User: Which surface of the target, a BrnT family toxin from Pseudomonadota, does this nanobody cover?

Target: MSDPDYEWDAAKAKQNLAKHGVPFETVTGFDWRTAIEAEDTRYDYGETRMQALGKIDGRYHVLVYAWRGDRIRVISLRKANRREIP

Starting nanobody: QVQLVESGGGLVQAGGSLRLSCAASGRTDSIINTAWFRQAPGKEREFVAAVKWNGLTLYADSVKGRFTISRDNAKNTVFLQMNSLKPEDTAVYYCAASERVRLTSSESKYPYWGQGTQVTVSS

Predicted starting complex, target first:
């Protein structure tokens, strides 16, 4: 298996599409090999919140997610702003 | 179809250094995590260190500050620099690799393994 399994709440996906114009389904193209990742360890609410800056179809996106075992729970997905692009 | 070959093991005095190499071949473009595990005689295999393709690392507490894992992506090779070696570091060191995104110390998450290289630290 070369890609992680993804899951999400359907209501969150609808909200994200309305707010950011990005369907959660596009996360399957996220390039983890070259992604820039950050772990937020300041909070322990029973899950670790993560951010990753990576490419989907050549364009940088910001993915906010949490681990569910080896699965990724998608919390938000948006195109990166110009200032976020390396 | 990933093959892993360890090298660089040997005999060294306590306080000395060794550098292990793990060369990957085959379908290496799918590998995200590479790790070192070790097994001393009569003991369970234990996690040593892991590195992601993007450079993130994870270390066992017993080796932090003494060992450094690094990656040369152009050569598909991962290194373990072992400094300040102790007799307790004596073990067979195994390279392992995974396609999974999550960096992990769990050996069950690594489907690909090398044959191991012996490290012996004498007092």
């Amino acid at each position: 298996m070369s890609d992680p399994d993804y899951e999400w709440d359907a209501a969150k996906a609808k909200q994200n599409l309305a707010k950011h114009g990005v369907p959660f389904e596009t996360v399957t193209g996220f390039d983890w090999r070259t992604a820039i990742e950050a772990e937020d360890t300041r909070y322990d609410y029973g899950e670790t919140r993560m951010q990753a800056l990576g490419k989907i179809d050549g364009r940088y996106h910001v993915l906010v997610y949490a681990w569910r075992g080896d699965r990724i729970r998608v919390i938000s997905l948006r195109k990166a702003n110009r200032r976020e692009i390396p | 179809q990933v093959q892993l070959v360890e090298s660089g093991g040997g005999l060294v005095q306590a306080g000395g250094s060794l550098r292990l190499s793990c060369a990957a071949s085959g379908r290496t473009d799918s590998i995200i995590n590479t790790a070192w595990f070790r097994q001393a005689p009569g003991k369970e295999r234990e996690f040593v260190a892991a590195v992601k393709w993007n450079g993130l690392t994870l270390y066992a507490d017993s080796v932090k500050g003494r060992f450094t894992i690094s990656r040369d992506n152009a050569k598909n090779t991962v290194f373990l620099q072992m400094n300040s070696l102790k007799p307790e570091d004596t073990a067979v060191y195994y390279c392992a690799a995974s396609e999974r995104v999550r960096l992990t110390s769990s050996e069950s998450k690594y489907p690909y393994w090398g044959q191991g290289t012996q490290v012996t630290v004498s007092s």

Model: It covers strand residues Glu37 and Trp67 and nearby loops bearing Trp32, Arg33, Ala35, Gly69 and Asp70. All structures and binding outcomes here are computed, not measured. Numbering is sequential along each chain, with no antibody scheme.

User: Would the S30N variant, in CDR1, bind more weakly or more strongly than the starting design?

Model: Probably neither. Serine and asparagine both just graze the target's Arg33, so the starting design remains the running best.

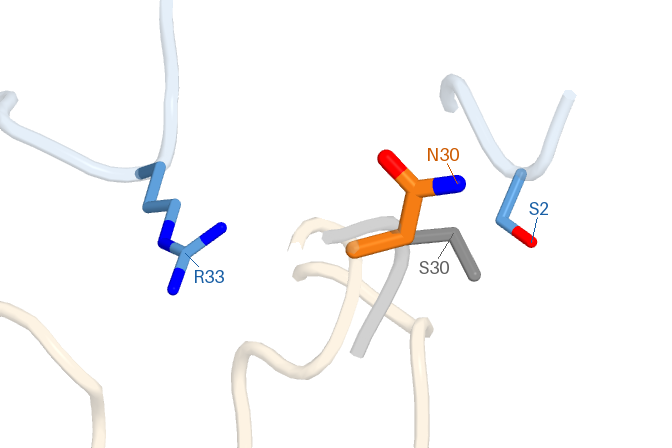
S30N beside the target's Ser2 and Arg33, with the old side chain gray, the new one orange and target residues blue. Each close-up shows one of several predicted models, with close polar atoms joined by dashes; the description keeps to bonds found in a majority of the models.

User: Does K109T, in CDR3, favour binding or disfavour it?

Model: Neither, the predictions suggest. Lysine lies against the target's Asp70 and forms a salt bridge, while threonine makes no lasting contact. The bridge appears dispensable, though Lys109 stays.

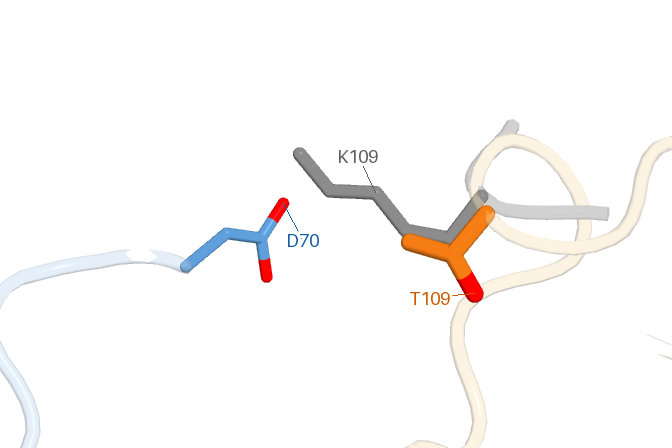
K109T beside the target's Asp70.

User: What happens to binding with N54Y, in CDR2?

Model: It is predicted to go down. Asparagine hydrogen-bonds to the target's Ala35 backbone and to Glu37. The tyrosine variant cannot be placed reliably, perhaps because a large ring does not fit where the small amide does.

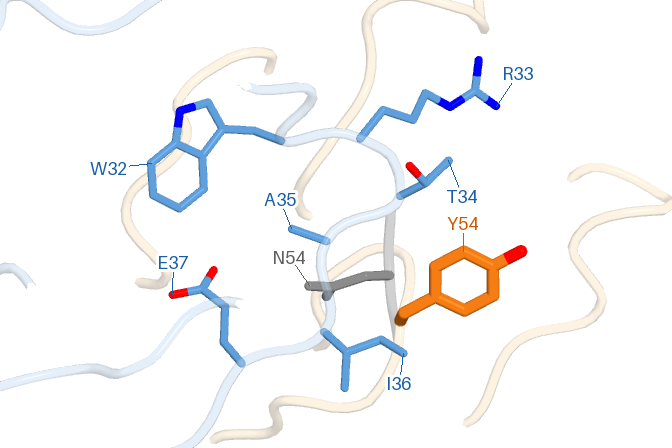
N54Y with the target's Trp32 through Glu37.

User: Does R100Y, in CDR3, improve, impair or maintain binding?

Model: It likely maintains predicted binding. Arginine's salt bridge and packing with the target's Asp70 give way to a hydrogen bond from tyrosine. A positive charge seems optional here, and the running best is unchanged.

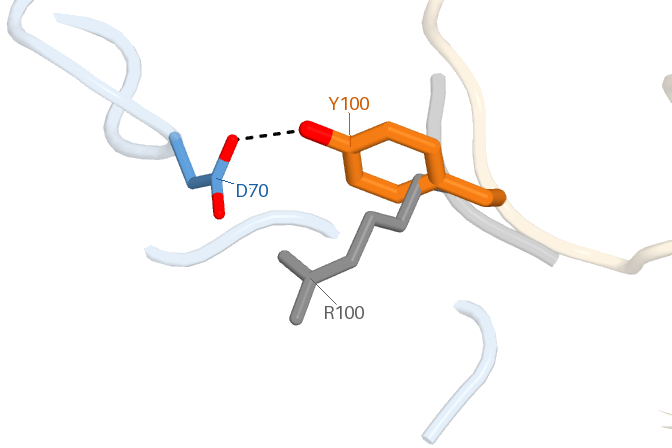
R100Y beside the target's Asp70.

User: Would the W53Y variant, in CDR2, bind more weakly or more strongly than the running best?

Model: More strongly, by prediction, and it becomes the running best. Tryptophan rests against the target's Arg33, and tyrosine does too while adding a hydrogen bond. Aromatic rings generally pair well with arginine, but whether the gain comes from the bond or the smaller ring is unclear from this comparison.

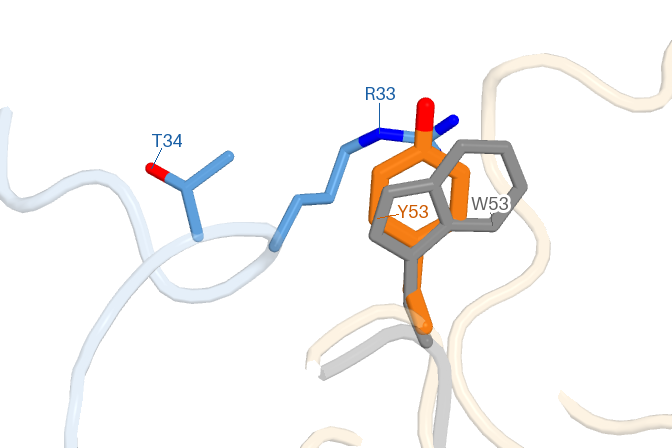
W53Y with the target's Arg33 and Thr34.

User: Does K52P, in CDR2, favour binding or disfavour it?

Model: It strongly disfavours predicted binding. Lysine forms a salt bridge with the target's Glu37, and the proline variant has no dependable binding position. Proline removes the charge and constrains the backbone, and either could be responsible.

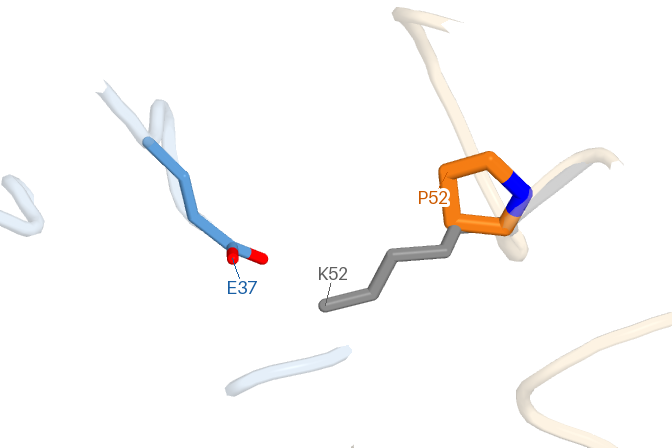
K52P laid onto the earlier design's pose, beside the target's Glu37.

User: What happens to binding in the K52R variant?

Model: It is expected to fall. Arginine keeps the positive charge, yet the model cannot place this variant with confidence. Pairing with the target's Glu37 may depend on lysine's length and compact tip as well as its charge.

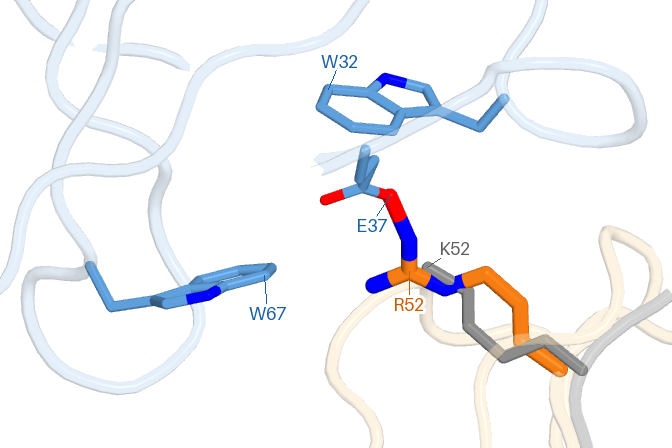
K52R with the target's Trp32, Glu37 and Trp67.

User: What is your estimate for D29F, in CDR1?

Model: It likely impairs predicted binding. Both residues hydrogen-bond to the target's Arg33 through their backbone, but the binder's Arg100 stops packing against the target's Asp70. The bulky ring may shift the fit, though the contacts offer no firm explanation.

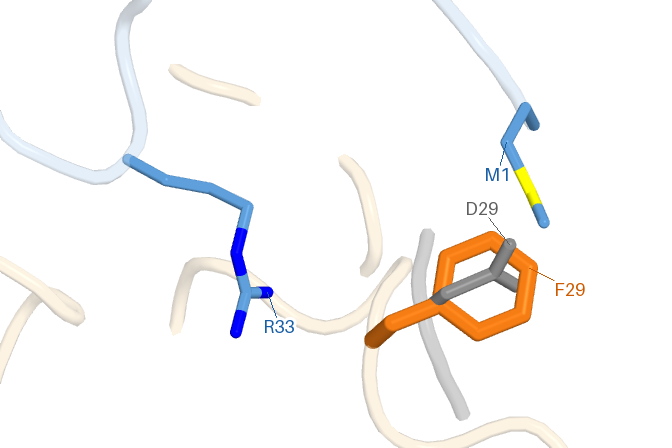
D29F with the target's Met1 and Arg33.

User: Would the V101I variant, in CDR3, bind more weakly or more strongly?

Model: More strongly, according to the model, making it the running best, with W53Y retained. Valine touches the target's Pro4, Trp32 and Trp67. Isoleucine keeps both tryptophans and trades Pro4 for Asp5 and Ile72, so its extra carbon plausibly fills this largely hydrophobic patch better. Elsewhere, the binder's Thr28 gains a backbone hydrogen bond to the target's Arg33, while the binder's Arg100 loses its packing with Asp70.

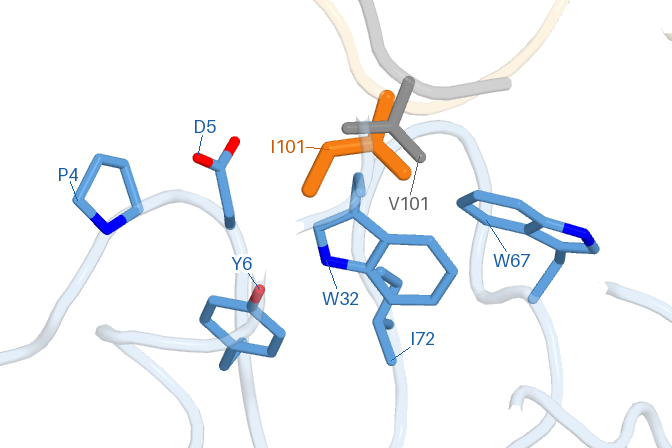
V101I among the target's Pro4, Asp5, Tyr6, Trp32, Trp67 and Ile72.

User: On this new running best, does S30N favour binding or disfavour it?

Model: Neither, in the model. Both side chains again only brush the target's Arg33, and Ser30 stays.

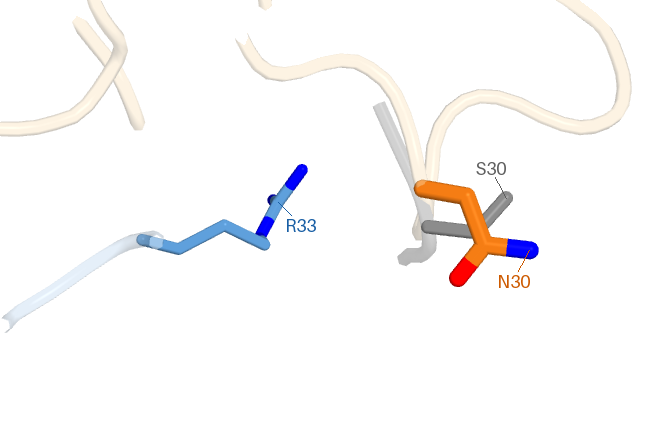
S30N beside the target's Arg33.

User: What happens to binding with L56G, in CDR2?

Model: The prediction is a decline. Leucine leans against the target's Glu37, and glycine, lacking a side chain, loses that contact. Even a charged residue has carbon atoms to cover, and leucine may also shelter the polar bonds to Glu37.

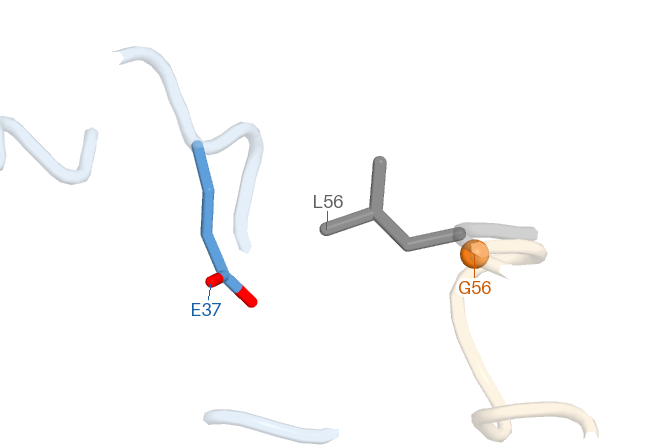
L56G beside the target's Glu37.

User: Does R100L improve, impair or maintain binding?

Model: It is predicted to improve it, and joins W53Y and V101I in the running best. Arginine at this stage has only its salt bridge to the target's Asp70, and leucine substitutes nonpolar contact. Exposed salt bridges often contribute little because water competes for both partners, so close packing may be worth more here.

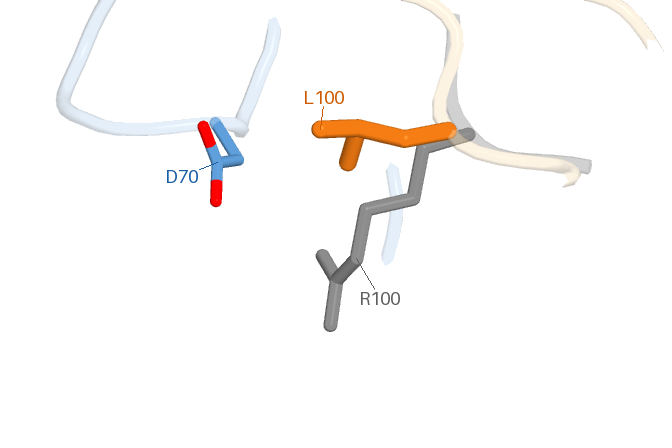
R100L beside the target's Asp70.

User: Would the R102F variant, in CDR3, bind more weakly or more strongly?

Model: Much more weakly, the model suggests. Arginine lies along the target's Trp67 and hydrogen-bonds to the Gly69 backbone, whereas the variant's placement is uncertain. Phenylalanine could in principle meet a tryptophan, but its side chain has no hydrogen-bond donor, which may explain the drop.

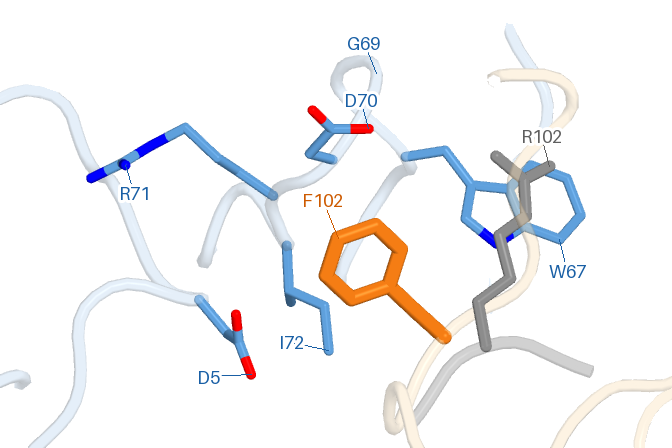
R102F with the target's Asp5, Trp67 and Gly69 through Ile72.

User: Does Y53F favour binding or disfavour it?

Model: Neither, by prediction, so Tyr53 stays. Phenylalanine loses the hydrogen bond to the target's Arg33 but still rests against it. Tyrosine's advantage over tryptophan therefore probably owes more to ring size or shape than to the hydroxyl.

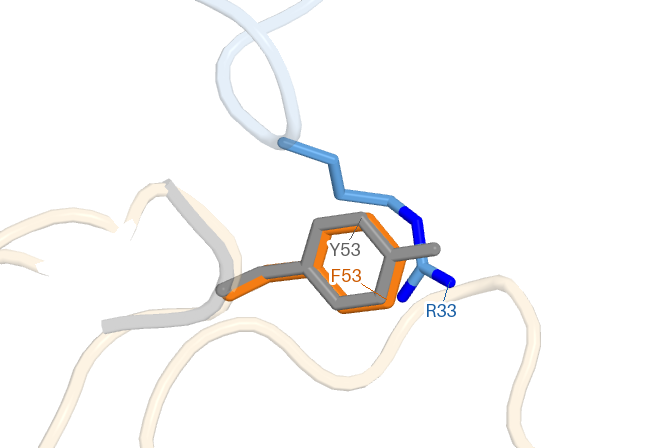
Y53F beside the target's Arg33.

User: What happens to binding in the D29N variant?

Model: It is expected to stay put, and Asp29 is kept. The backbone hydrogen bond to the target's Arg33 persists. Set beside the phenylalanine result, this suggests that a small polar residue suits the position, charged or not.

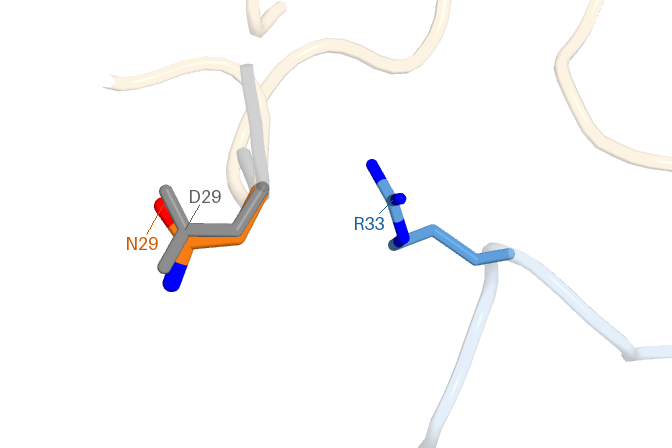
D29N beside the target's Arg33.

User: What is your estimate for I101T?

Model: It likely impairs predicted binding severely. Isoleucine nestles among the target's Asp5, Trp32, Trp67 and Ile72, while threonine yields no trustworthy arrangement. Threonine is about the size of the tolerated valine, so putting a hydroxyl into a hydrophobic patch is the probable cost.

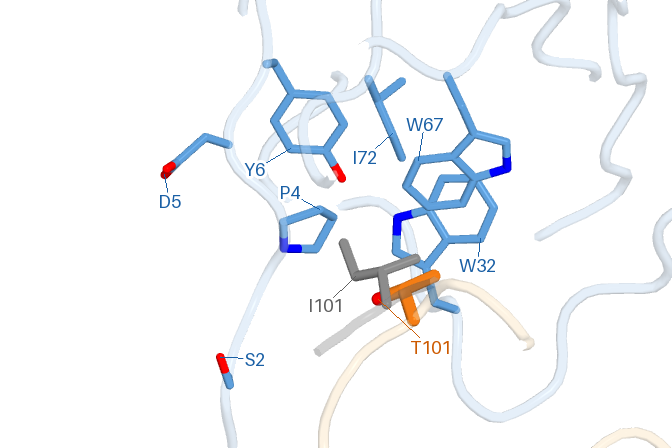
I101T among the target's Ser2, Pro4, Asp5, Tyr6, Trp32, Trp67 and Ile72.

User: Would the L56E variant bind more weakly or more strongly?

Model: More weakly, in the prediction. Where leucine covers the target's Glu37, glutamate brings another negative charge near it, and the two presumably repel. Like glycine, it gives up leucine's nonpolar contact.

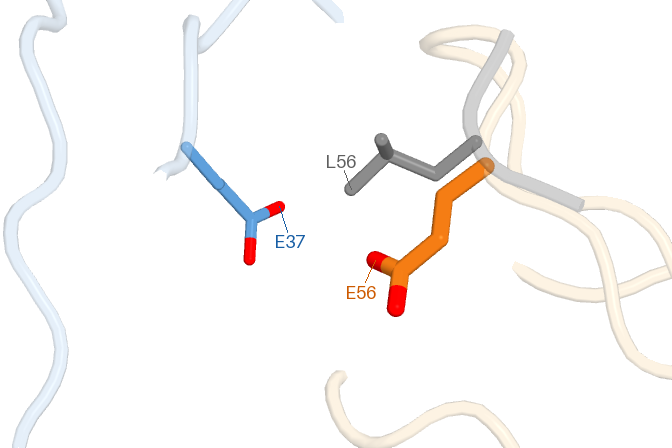
L56E beside the target's Glu37.

User: Does N54D favour binding or disfavour it?

Model: It heavily disfavours predicted binding. In the running best, asparagine hydrogen-bonds to the target's Ala35 backbone and Glu37, and its own backbone bonds to that of Arg33. The aspartate variant cannot be positioned reliably. Its shape is nearly the same, but it loses the amide donor and puts negative charge by Glu37, which plausibly undoes this network.

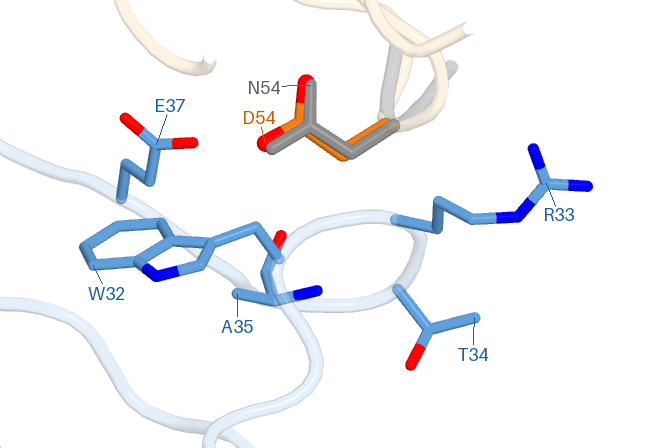
N54D laid onto the earlier design's pose, with the target's Trp32 through Ala35 and Glu37.

User: What happens to binding in the Y53V variant?

Model: The model expects it to go down. Valine still touches the target's Arg33, but without tyrosine's ring or hydrogen bond. The binder's Thr28 and Asn54 lose their backbone bonds to that arginine, and the binder's Arg71 comes near it, positive against positive. A ring here may help hold the surrounding contacts in place.

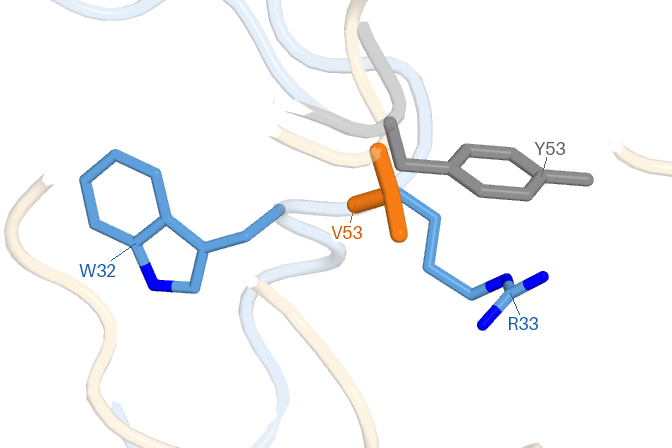
Y53V with the target's Trp32 and Arg33.

User: Which design is best overall?

Model: The one carrying W53Y+V101I+R100L. It is predicted to bind far better than the starting nanobody, with moderate confidence in the modelled interface.

Final nanobody: QVQLVESGGGLVQAGGSLRLSCAASGRTDSIINTAWFRQAPGKEREFVAAVKYNGLTLYADSVKGRFTISRDNAKNTVFLQMNSLKPEDTAVYYCAASELIRLTSSESKYPYWGQGTQVTVSS

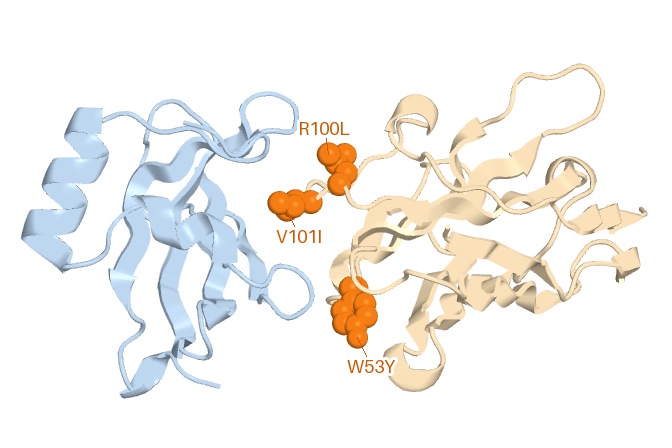
The whole final complex, with the target pale blue, the binder pale orange and the side chains that differ from the start as orange spheres.

User: What does this target want from a binder?

Model: The predictions favour a hydrophobic side chain at binder position 101 against the target's Trp32, Trp67 and Ile72, with isoleucine ahead of valine. Beside it, the binder's Arg102 supplies contact with Trp67 and a donor for the Gly69 backbone. Around the target's Glu37, they favour lysine at binder position 52, asparagine at 54 and leucine at 56.

The target's Arg33 is best met by tyrosine or phenylalanine at binder position 53, alongside backbone hydrogen bonds from the binder's Thr28, Asp29, Ile31 and Asn54. Salt bridges to the target's Asp70 seem individually optional: leucine is preferred at binder position 100, and 109 tolerates threonine.

The predictions argue against negative charge near the target's Glu37. On the binder, they also disfavour proline or arginine at 52, bulky rings at 29 and 54, valine at 53, glycine at 56, a polar side chain at 101 and phenylalanine at 102.